Student: What surface does this minibinder cover on its target, a DUF1499 domain-containing protein from Hyphomonadaceae?

The target sequence is: MLNMSLKTVALCCASSLLLMACATTPAPAGDWLSFATLEPGLPTNRALACDPDICLAADASRPTATYDVSAKAVAAALLKLEPSADFRTEANGDIRARYVDTTAILRFRDDVDVLIRPVTDTSAKVAIYSRSRVGLSDLGKNGARIEALEKDLVTEFAG

The starting binder is: MDFLELILRGKRYMTPEELREFAEFAARFGAIPGFDPMNPEPFNGEGLSEEEKERNRREAREFKERKRPLIERLRREIAAE

Modelled complex:
């Protein structure tokens, strides 16, 4: 009785840990997204926040958010919110970031790309492209992710 | 190299705990125009009281001293790229 209970608990814990480990999202890899040439297609499993001076080939569903902090301040806040994100500074002063959403649903991975553009020394605007790797519809998840990220950034600057 | 650039280029050489501490510090001070925690002493801080300016300088100085071995290691690793 005791041996079966211990083996059952250990198997369940080990199985749960293995499923969580298998579901962990790897870091982004590959070529960086070009916002300028982006053609996202139908928005059934993706969302785009962008302006026409950044996304030259796409109509975004919403404009960029603008913040009364420097592009570097936005990047620092995003690094805190998403420590696993890759960043790259561009020659024109843009700061790029990319990450994979690590929410705990097995094998559901969403890719997020961010472009932080300095507007002045103390202001920046932020383009965000969020899309699911799998599925026909995201049920509005990618749009909600953009909104949540924008809200989280506002919260970082309030404090 | 300013503090944000050090972190962004150095994160691949840091543990998650090291990165968390640096990212939290960078986010705290990233909204202060012209403040670089790696070079805090010339910071003039228009609009801040003298007490706030000196507090920011002191906190950056203390962080930099506490993290000196890590900062030096990151600079070596980045330079070796």
């Amino acid at each position: 009785m005791l041996n079966m209970s211990l083996k059952t608990v250990a198997l369940c814990c080990a199985s749960s840990l293995l499923l969580m480990a298998c579901a962990t999202t790897p870091a982004p890899a590959g070529d960086w997204l070009s916002f300028a040439t982006l053609e996202p297609g139908l928005p059934t499993n993706r969302a785009l926040a962008c302006d026409p001076d950044i996304c030259l080939a796409a109509d975004a569903s919403r404009p960029t958010a603008t913040y009364d902090v420097s592009a570097k301040a936005v990047a620092a806040a995003l690094l805190k919110l998403e420590p696993s994100a890759d960043f790259r500074t561009e020659a024109n002063g843009d700061i790029r970031a990319r990450y994979v959403d690590t929410t705990a649903i097995l094998r559901f991975r969403d890719d997020v790309d961010v472009l932080i553009r300095p507007v002045t020394d103390t202001s920046a605007k932020v383009a965000i492209y969020s899309r699911s790797r799998v599925g026909l519809s995201d049920l509005g998840k990618n749009g909600a992710r953009i909104e949540a990220l924008e809200k989280d950034l506002v919260t970082e600057f309030a404090g | 190299m300013d503090f944000l650039e050090l972190i962004l280029r150095g994160k691949r050489y840091m543990t998650p705990e090291e990165l968390r501490e640096f990212a939290e510090f960078a986010a705290r001070f990233g909204a202060i125009p012209g403040f670089d925690p790696m070079n805090p002493e010339p910071f003039n801080g228009e609009g801040l009281s003298e007490e706030e300016k000196e507090r920011n300088r002191r906190e950056a100085r203390e962080f930099k001293e506490r993290k000196r071995p890590l900062i030096e290691r990151l600079r070596r690793e980045i330079a070796a790229e």

Tutor: Its first two helices cover a target helix, the following loop and a neighboring strand. All structures and binding outcomes here are computed predictions, not measurements. Each mutant is made from the running best, initially the starting binder, and compared with it.

Student: What does L8V + K11W + E24D do? Binder Leu8 rests on target Phe87, Lys11 hydrogen-bonds to the target backbone at Pro83 and Ala85, and Glu24 touches target Lys80.

Tutor: It scores far below the start, with no reliable binding arrangement. Losing lysine's hydrogen bonds may contribute, but the edits cannot be separated.

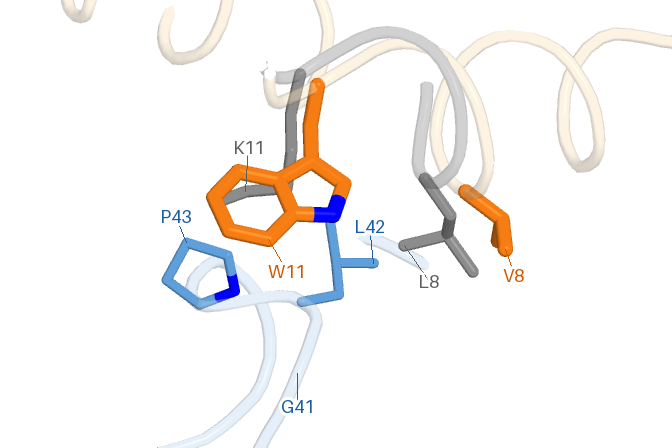
K11W and L8V near target Gly41, Leu42 and Pro43, with old side chains gray, new ones orange and target residues blue. The close-ups each come from a single predicted structure, whose polar contacts are dashed; the description keeps to bonds found in a majority of the models.

Student: And D2S + E24D + A26D? Binder Asp2 forms a salt bridge with target Lys72, while Glu24 meets target Lys80 and Ala26 grazes target Ala76.

Tutor: This is predicted to impair binding severely. Placement becomes uncertain, perhaps because serine cannot keep the charge pair and aspartate suits helices poorly.

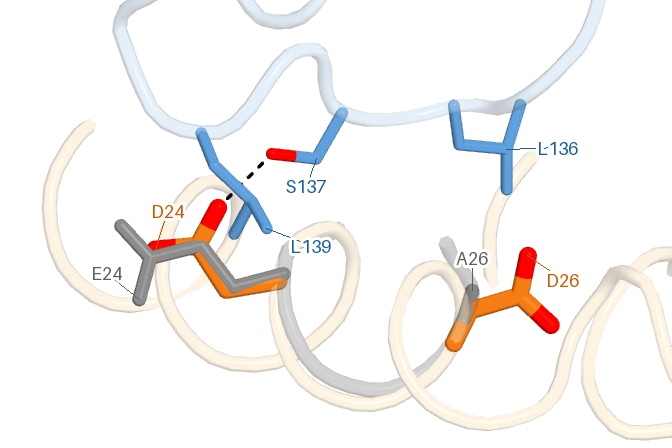
E24D and A26D with target Leu136, Ser137 and Leu139.

Student: D2W + K11M replaces the partners of target Lys72 and the target loop backbone. What follows?

Tutor: The mutant is predicted to bind far worse and has no dependable position. Neither replacement offers the original charge, a plausible cause.

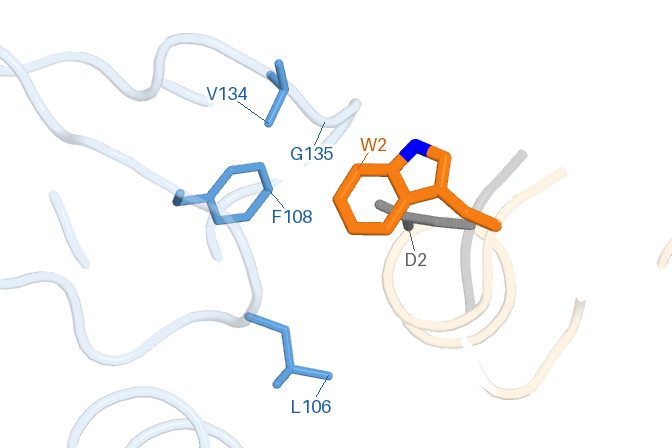
D2W with target Leu106, Phe108 and Val134.

Student: What about K11Q + A23L + A26V? Binder Lys11 holds the target loop, Ala23 lies against target Leu79 and Lys80, and Ala26 skims target Ala76.

Tutor: It scores far below the running best, without a clear docking site. Larger side chains might crowd the target helix, or glutamine might hold the loop poorly.

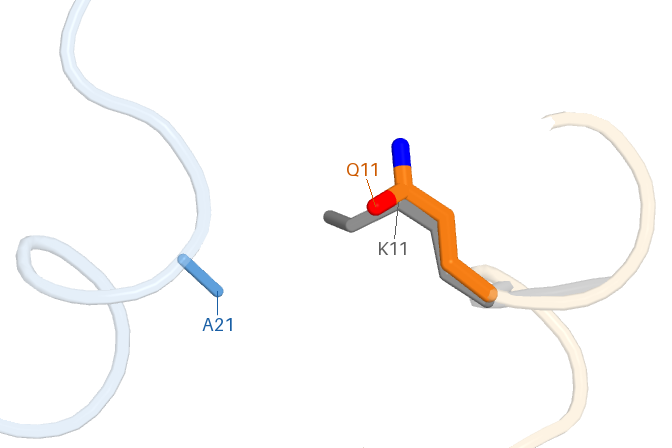
K11Q with target Ala21.

Student: In L4E + L8W, binder Leu4 starts against target Lys72 and Ala76, and Leu8 against target Phe87. How does it fare?

Tutor: The pair is expected to reduce affinity sharply. New contacts are uncertain, though glutamate may sacrifice nonpolar packing and tryptophan may fit badly.

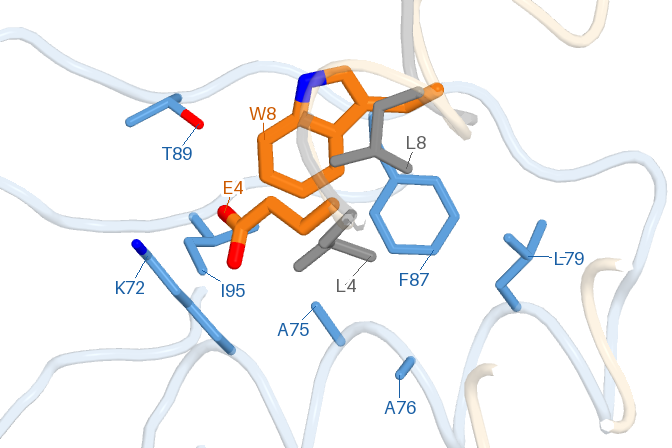
L4E and L8W with target Lys72, Ala76 and Phe87.

Student: K11R + G30S changes the lysine bonded to the target loop and a glycine just reaching target Ser70 and Ala73. What happens?

Tutor: It is predicted to destabilize the complex greatly, leaving its geometry in doubt. Arginine keeps the charge, so lysine's shape may matter, although the serine could also be responsible.

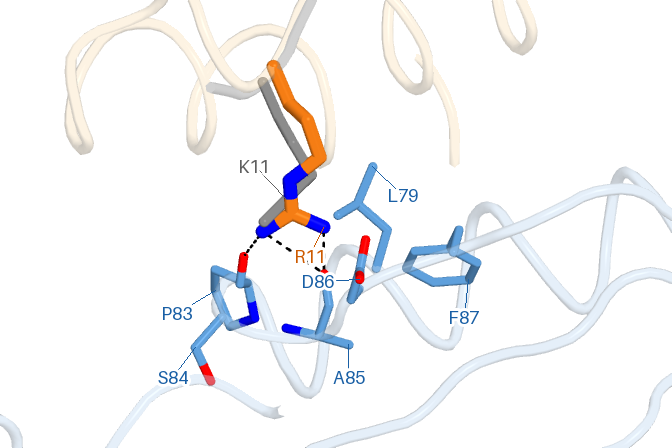
K11R with target Leu79, Pro83 and Ala85.

Student: And L6F + G30F? Binder Leu6 has no consistent target contact, and Gly30 only brushes target Ser70 and Ala73.

Tutor: This is predicted to improve binding and becomes the running best. Binder Phe30 lies against target Lys72 and Ala73 and makes a backbone hydrogen bond to target Ser70, while Phe6 finds no steady partner. The ring at position 30 probably fills available space, though neither edit appears alone.

Elsewhere, binder Lys11 and Leu19 gain contact with target Leu79 as binder Ile7 loses it. Binder Ala27 trades target Lys80 for Ala76, which binder Leu4 no longer touches.

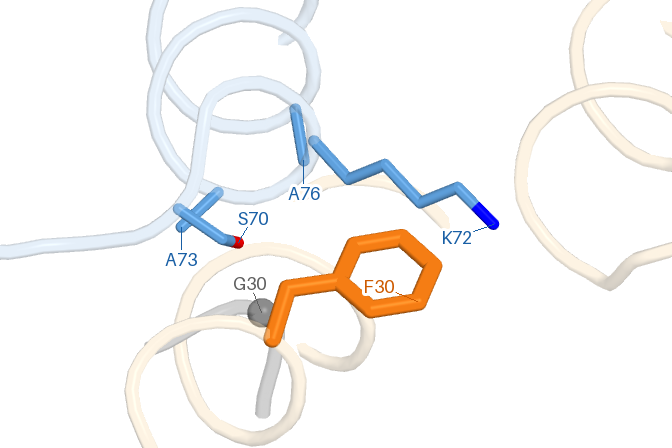
G30F with target Ser70, Lys72 and Ala73.

Student: On that design, what does A23L + A26V do? Binder Ala23 meets target Leu79 and Lys80, and Ala26 grazes target Ala76.

Tutor: It is predicted to bind much worse, with no trustworthy placement. Close packing between helices may require at least one of these residues to stay small.

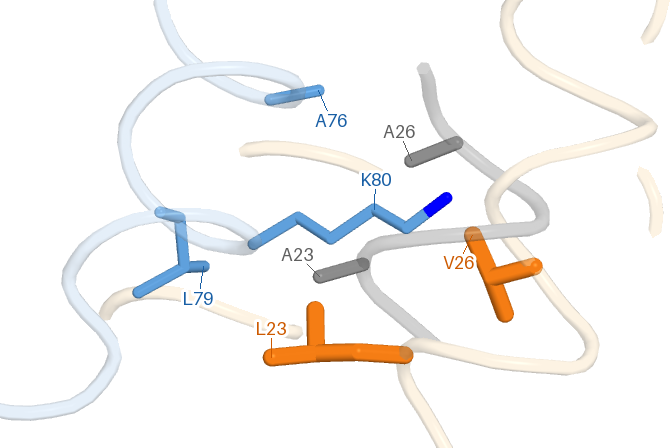
A23L and A26V with target Ala76, Leu79 and Lys80.

Student: How about A23L + E24Y + A26E, changing those same alanines and the glutamate against target Lys80?

Tutor: That scores far below the running best, and its contacts are unresolved. Crowding by binder Leu23 is again a suspect, but remains unproven.

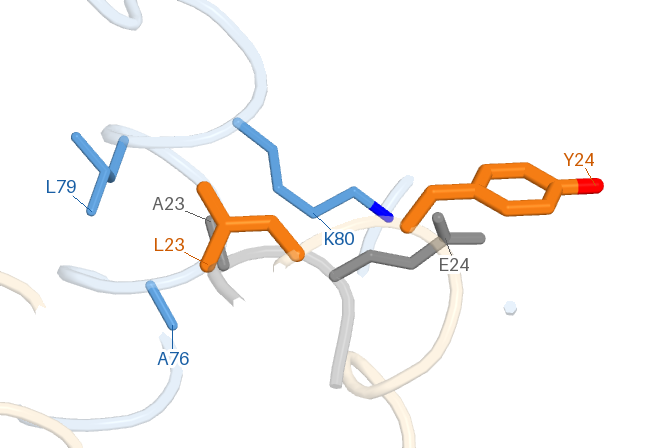
A23L and E24Y with target Ala76, Leu79 and Lys80.

Student: What of L8F + A27L + F30Y? Binder Leu8 touches target Phe87, Ala27 meets target Ala76 and Ala77, and Phe30 engages target Ser70, Lys72 and Ala73.

Tutor: Together they are expected to enhance affinity, and all three carry forward into the running best. Binder Phe8 spans target Phe87, Thr89 and Ile95, Leu27 reaches target Ala77 and Phe157, and Tyr30 keeps its predecessor's contacts. Broader nonpolar packing likely helps, although no single edit can take the credit.

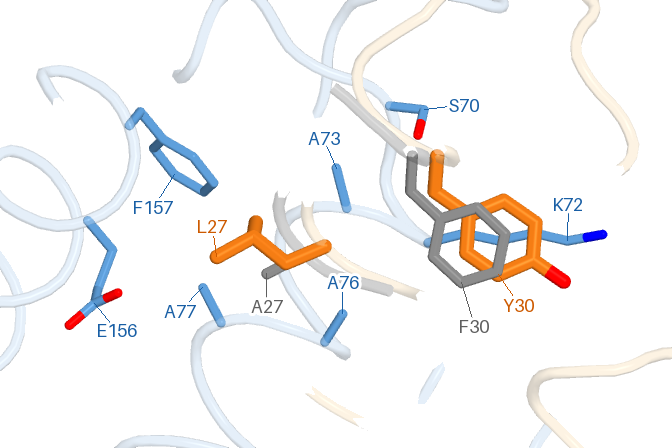
A27L and F30Y with target Lys72, Ala73, Ala77 and Phe157.

Student: And F8L + P42I? Binder Phe8 covers target Phe87, Thr89 and Ile95, while Pro42 sits in a binder loop without lasting target contact.

Tutor: The mutant scores far below the running best. Binder Leu8 retains only target Phe87, and Ile42 gains no steady partner. Reduced packing may explain this, but removing proline could also loosen the loop.

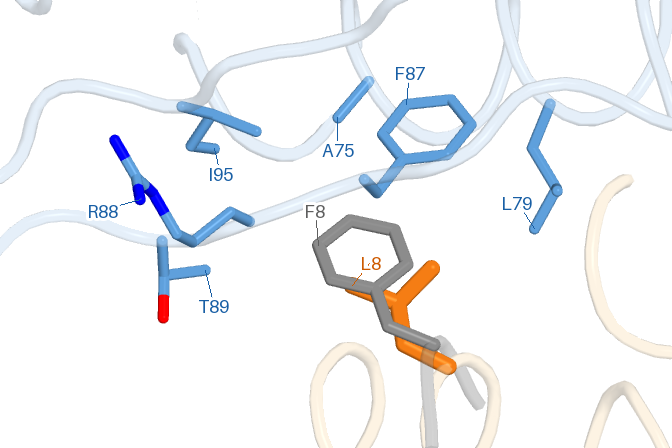
F8L with target Phe87, Thr89 and Ile95.

Student: What comes of F8W + K11F + Y30Q? Binder Phe8 covers the target strands, Lys11 meets target Leu79 and the loop, and Tyr30 lies on target Lys72 and Ala73.

Tutor: It is predicted to impair binding greatly, and no convincing arrangement emerges. Disturbing three contact sites together probably costs both packing and hydrogen bonds.

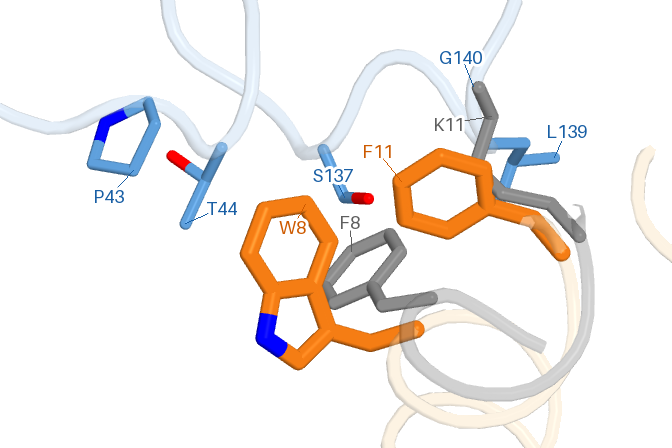
F8W and K11F with target Pro43, Thr44 and Leu139.

Student: F8P + L27M + Y30S changes those same two rings and the leucine on target Ala77 and Phe157. What is the result?

Tutor: A large drop in affinity is expected, with the binder's position uncertain. Proline may distort the first helix, and serine lacks tyrosine's packing surface.

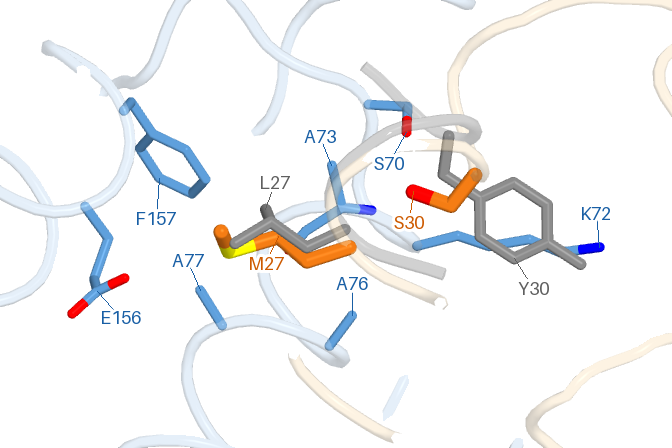
L27M and Y30S with target Lys72, Ala73, Ala77 and Phe157.

Student: And K11S + A23F? Both original residues touch target Leu79, with Lys11 also bonding to the target loop and Ala23 meeting target Lys80.

Tutor: This is predicted to bind far worse, without a defined interface. Serine is probably too short to reach the loop, and phenylalanine may be too bulky.

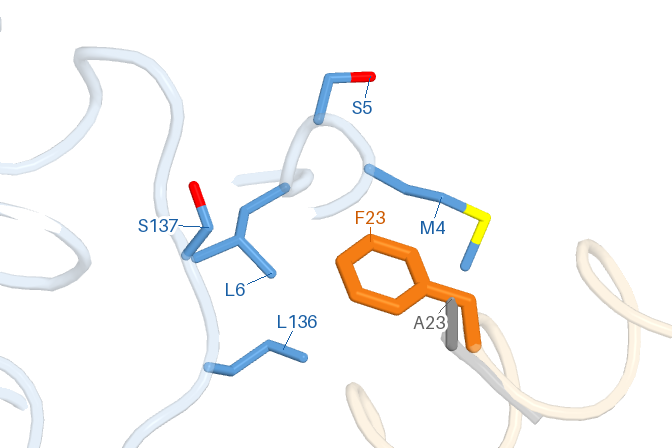
A23F with target Met4, Leu6 and Leu136.

Student: How does D2A + F8Y + A31S fare? Binder Asp2 pairs with target Lys72, Phe8 covers the target strands, and Ala31 skims target Ala73.

Tutor: It scores far below the running best. Binder Ala2 loses the salt bridge, and Tyr8 keeps only target Phe87, perhaps because its hydroxyl suits that patch poorly. Binder Ser31 still skims target Ala73. Binder Ile7 gains target Leu79, Leu27 gains target Ala73, and Glu24 forms a salt bridge with target Lys80, apparently without compensating.

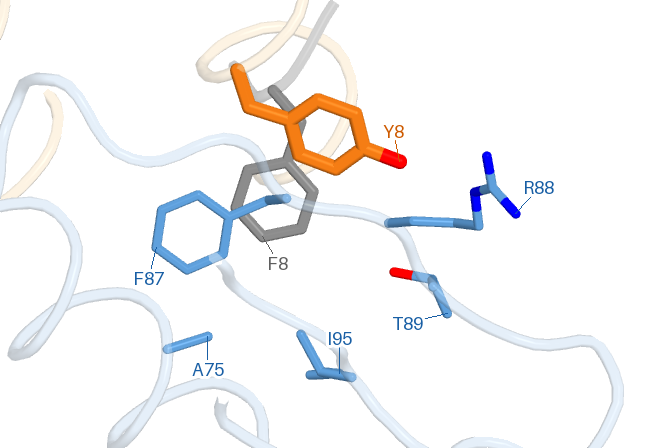
F8Y with target Phe87, Thr89 and Ile95.

Student: What about E5H + F8V? Binder Glu5 hardly reaches target Thr89, which Phe8 covers along with target Phe87 and Ile95.

Tutor: It is predicted to bind worse. Binder His5 hydrogen-bonds to target Thr89, but Val8 touches only target Phe87. Binder Leu4 and Ile7 gain target Ala75 and Leu79 respectively, and binder Glu24 forms a salt bridge with target Lys80. These additions may partly offset losing the ring.

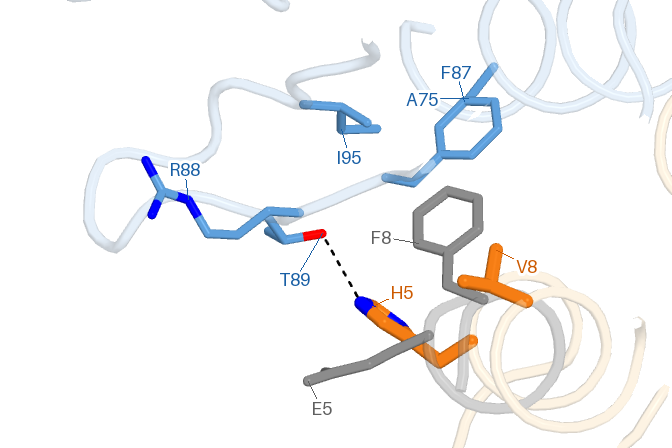
F8V and E5H with target Phe87, Thr89 and Ile95.

Student: L4E + Y30K replaces two residues lying against target Lys72. What happens there?

Tutor: The edits are predicted to destabilize the complex severely, leaving no credible placement. Charged replacements may pack poorly along that lysine's hydrocarbon stem, and binder Lys30 might repel its tip.

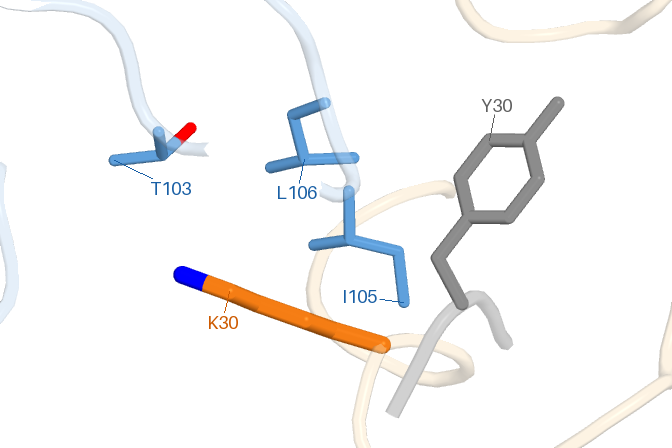
Y30K with target Thr103, Ile105 and Leu106.

Student: And K11H + A23M, at the lysine holding the target loop and the alanine against target Leu79 and Lys80?

Tutor: It scores far below the running best, with contacts too uncertain to read. Histidine may lack the reach, or methionine the room.

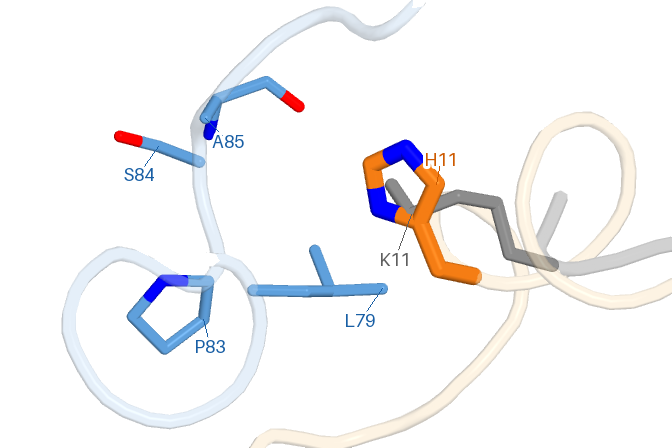
K11H with target Leu79, Pro83 and Ala85.

Student: What does D2Y + F8V do? Binder Asp2 pairs with target Lys72, and Phe8 rests on the target strands.

Tutor: It is expected to reduce affinity greatly, and the binder has no assured position. Losing the salt bridge plausibly compounds the loss of aromatic packing.

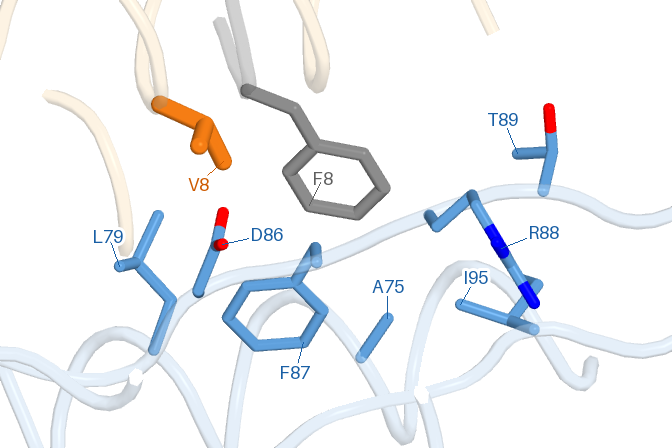
F8V with target Phe87, Thr89 and Ile95.

Student: Which design is best overall?

Tutor: The one carrying L6F + L8F + A27L + G30Y relative to the start. It is predicted to bind far better than the start, with a confidently modelled interface.

Its sequence is: MDFLEFIFRGKRYMTPEELREFAEFALRFYAIPGFDPMNPEPFNGEGLSEEEKERNRREAREFKERKRPLIERLRREIAAE

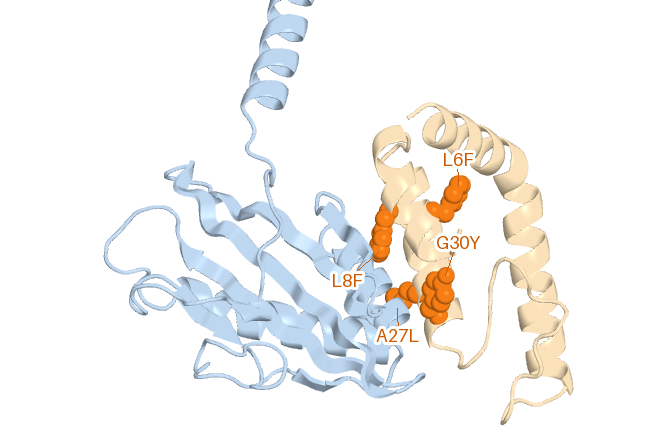
The whole final complex, target pale blue and binder pale orange, with side chains that differ from the start as orange spheres.

Student: So what does this target want from a binder?

Tutor: Every mutant combines edits, so individual preferences are inferences. The predictions favor phenylalanine at binder position 8, over target Phe87, Thr89 and Ile95; leucine at 27, against target Ala77 and Phe157; and an aromatic ring at 30, along target Lys72 and Ala73.

They also favor keeping binder Lys11 for hydrogen bonds to the target backbone at Pro83 and Ala85, acidic Asp2 and nonpolar Leu4 beside target Lys72, and small Ala23 against target Leu79 and Lys80. They disfavor combinations that enlarge binder Ala23 or Ala26, replace Lys11 or Asp2, put charge at position 4, remove the ring at 30, or exchange Phe8 for something smaller, bulkier or more polar.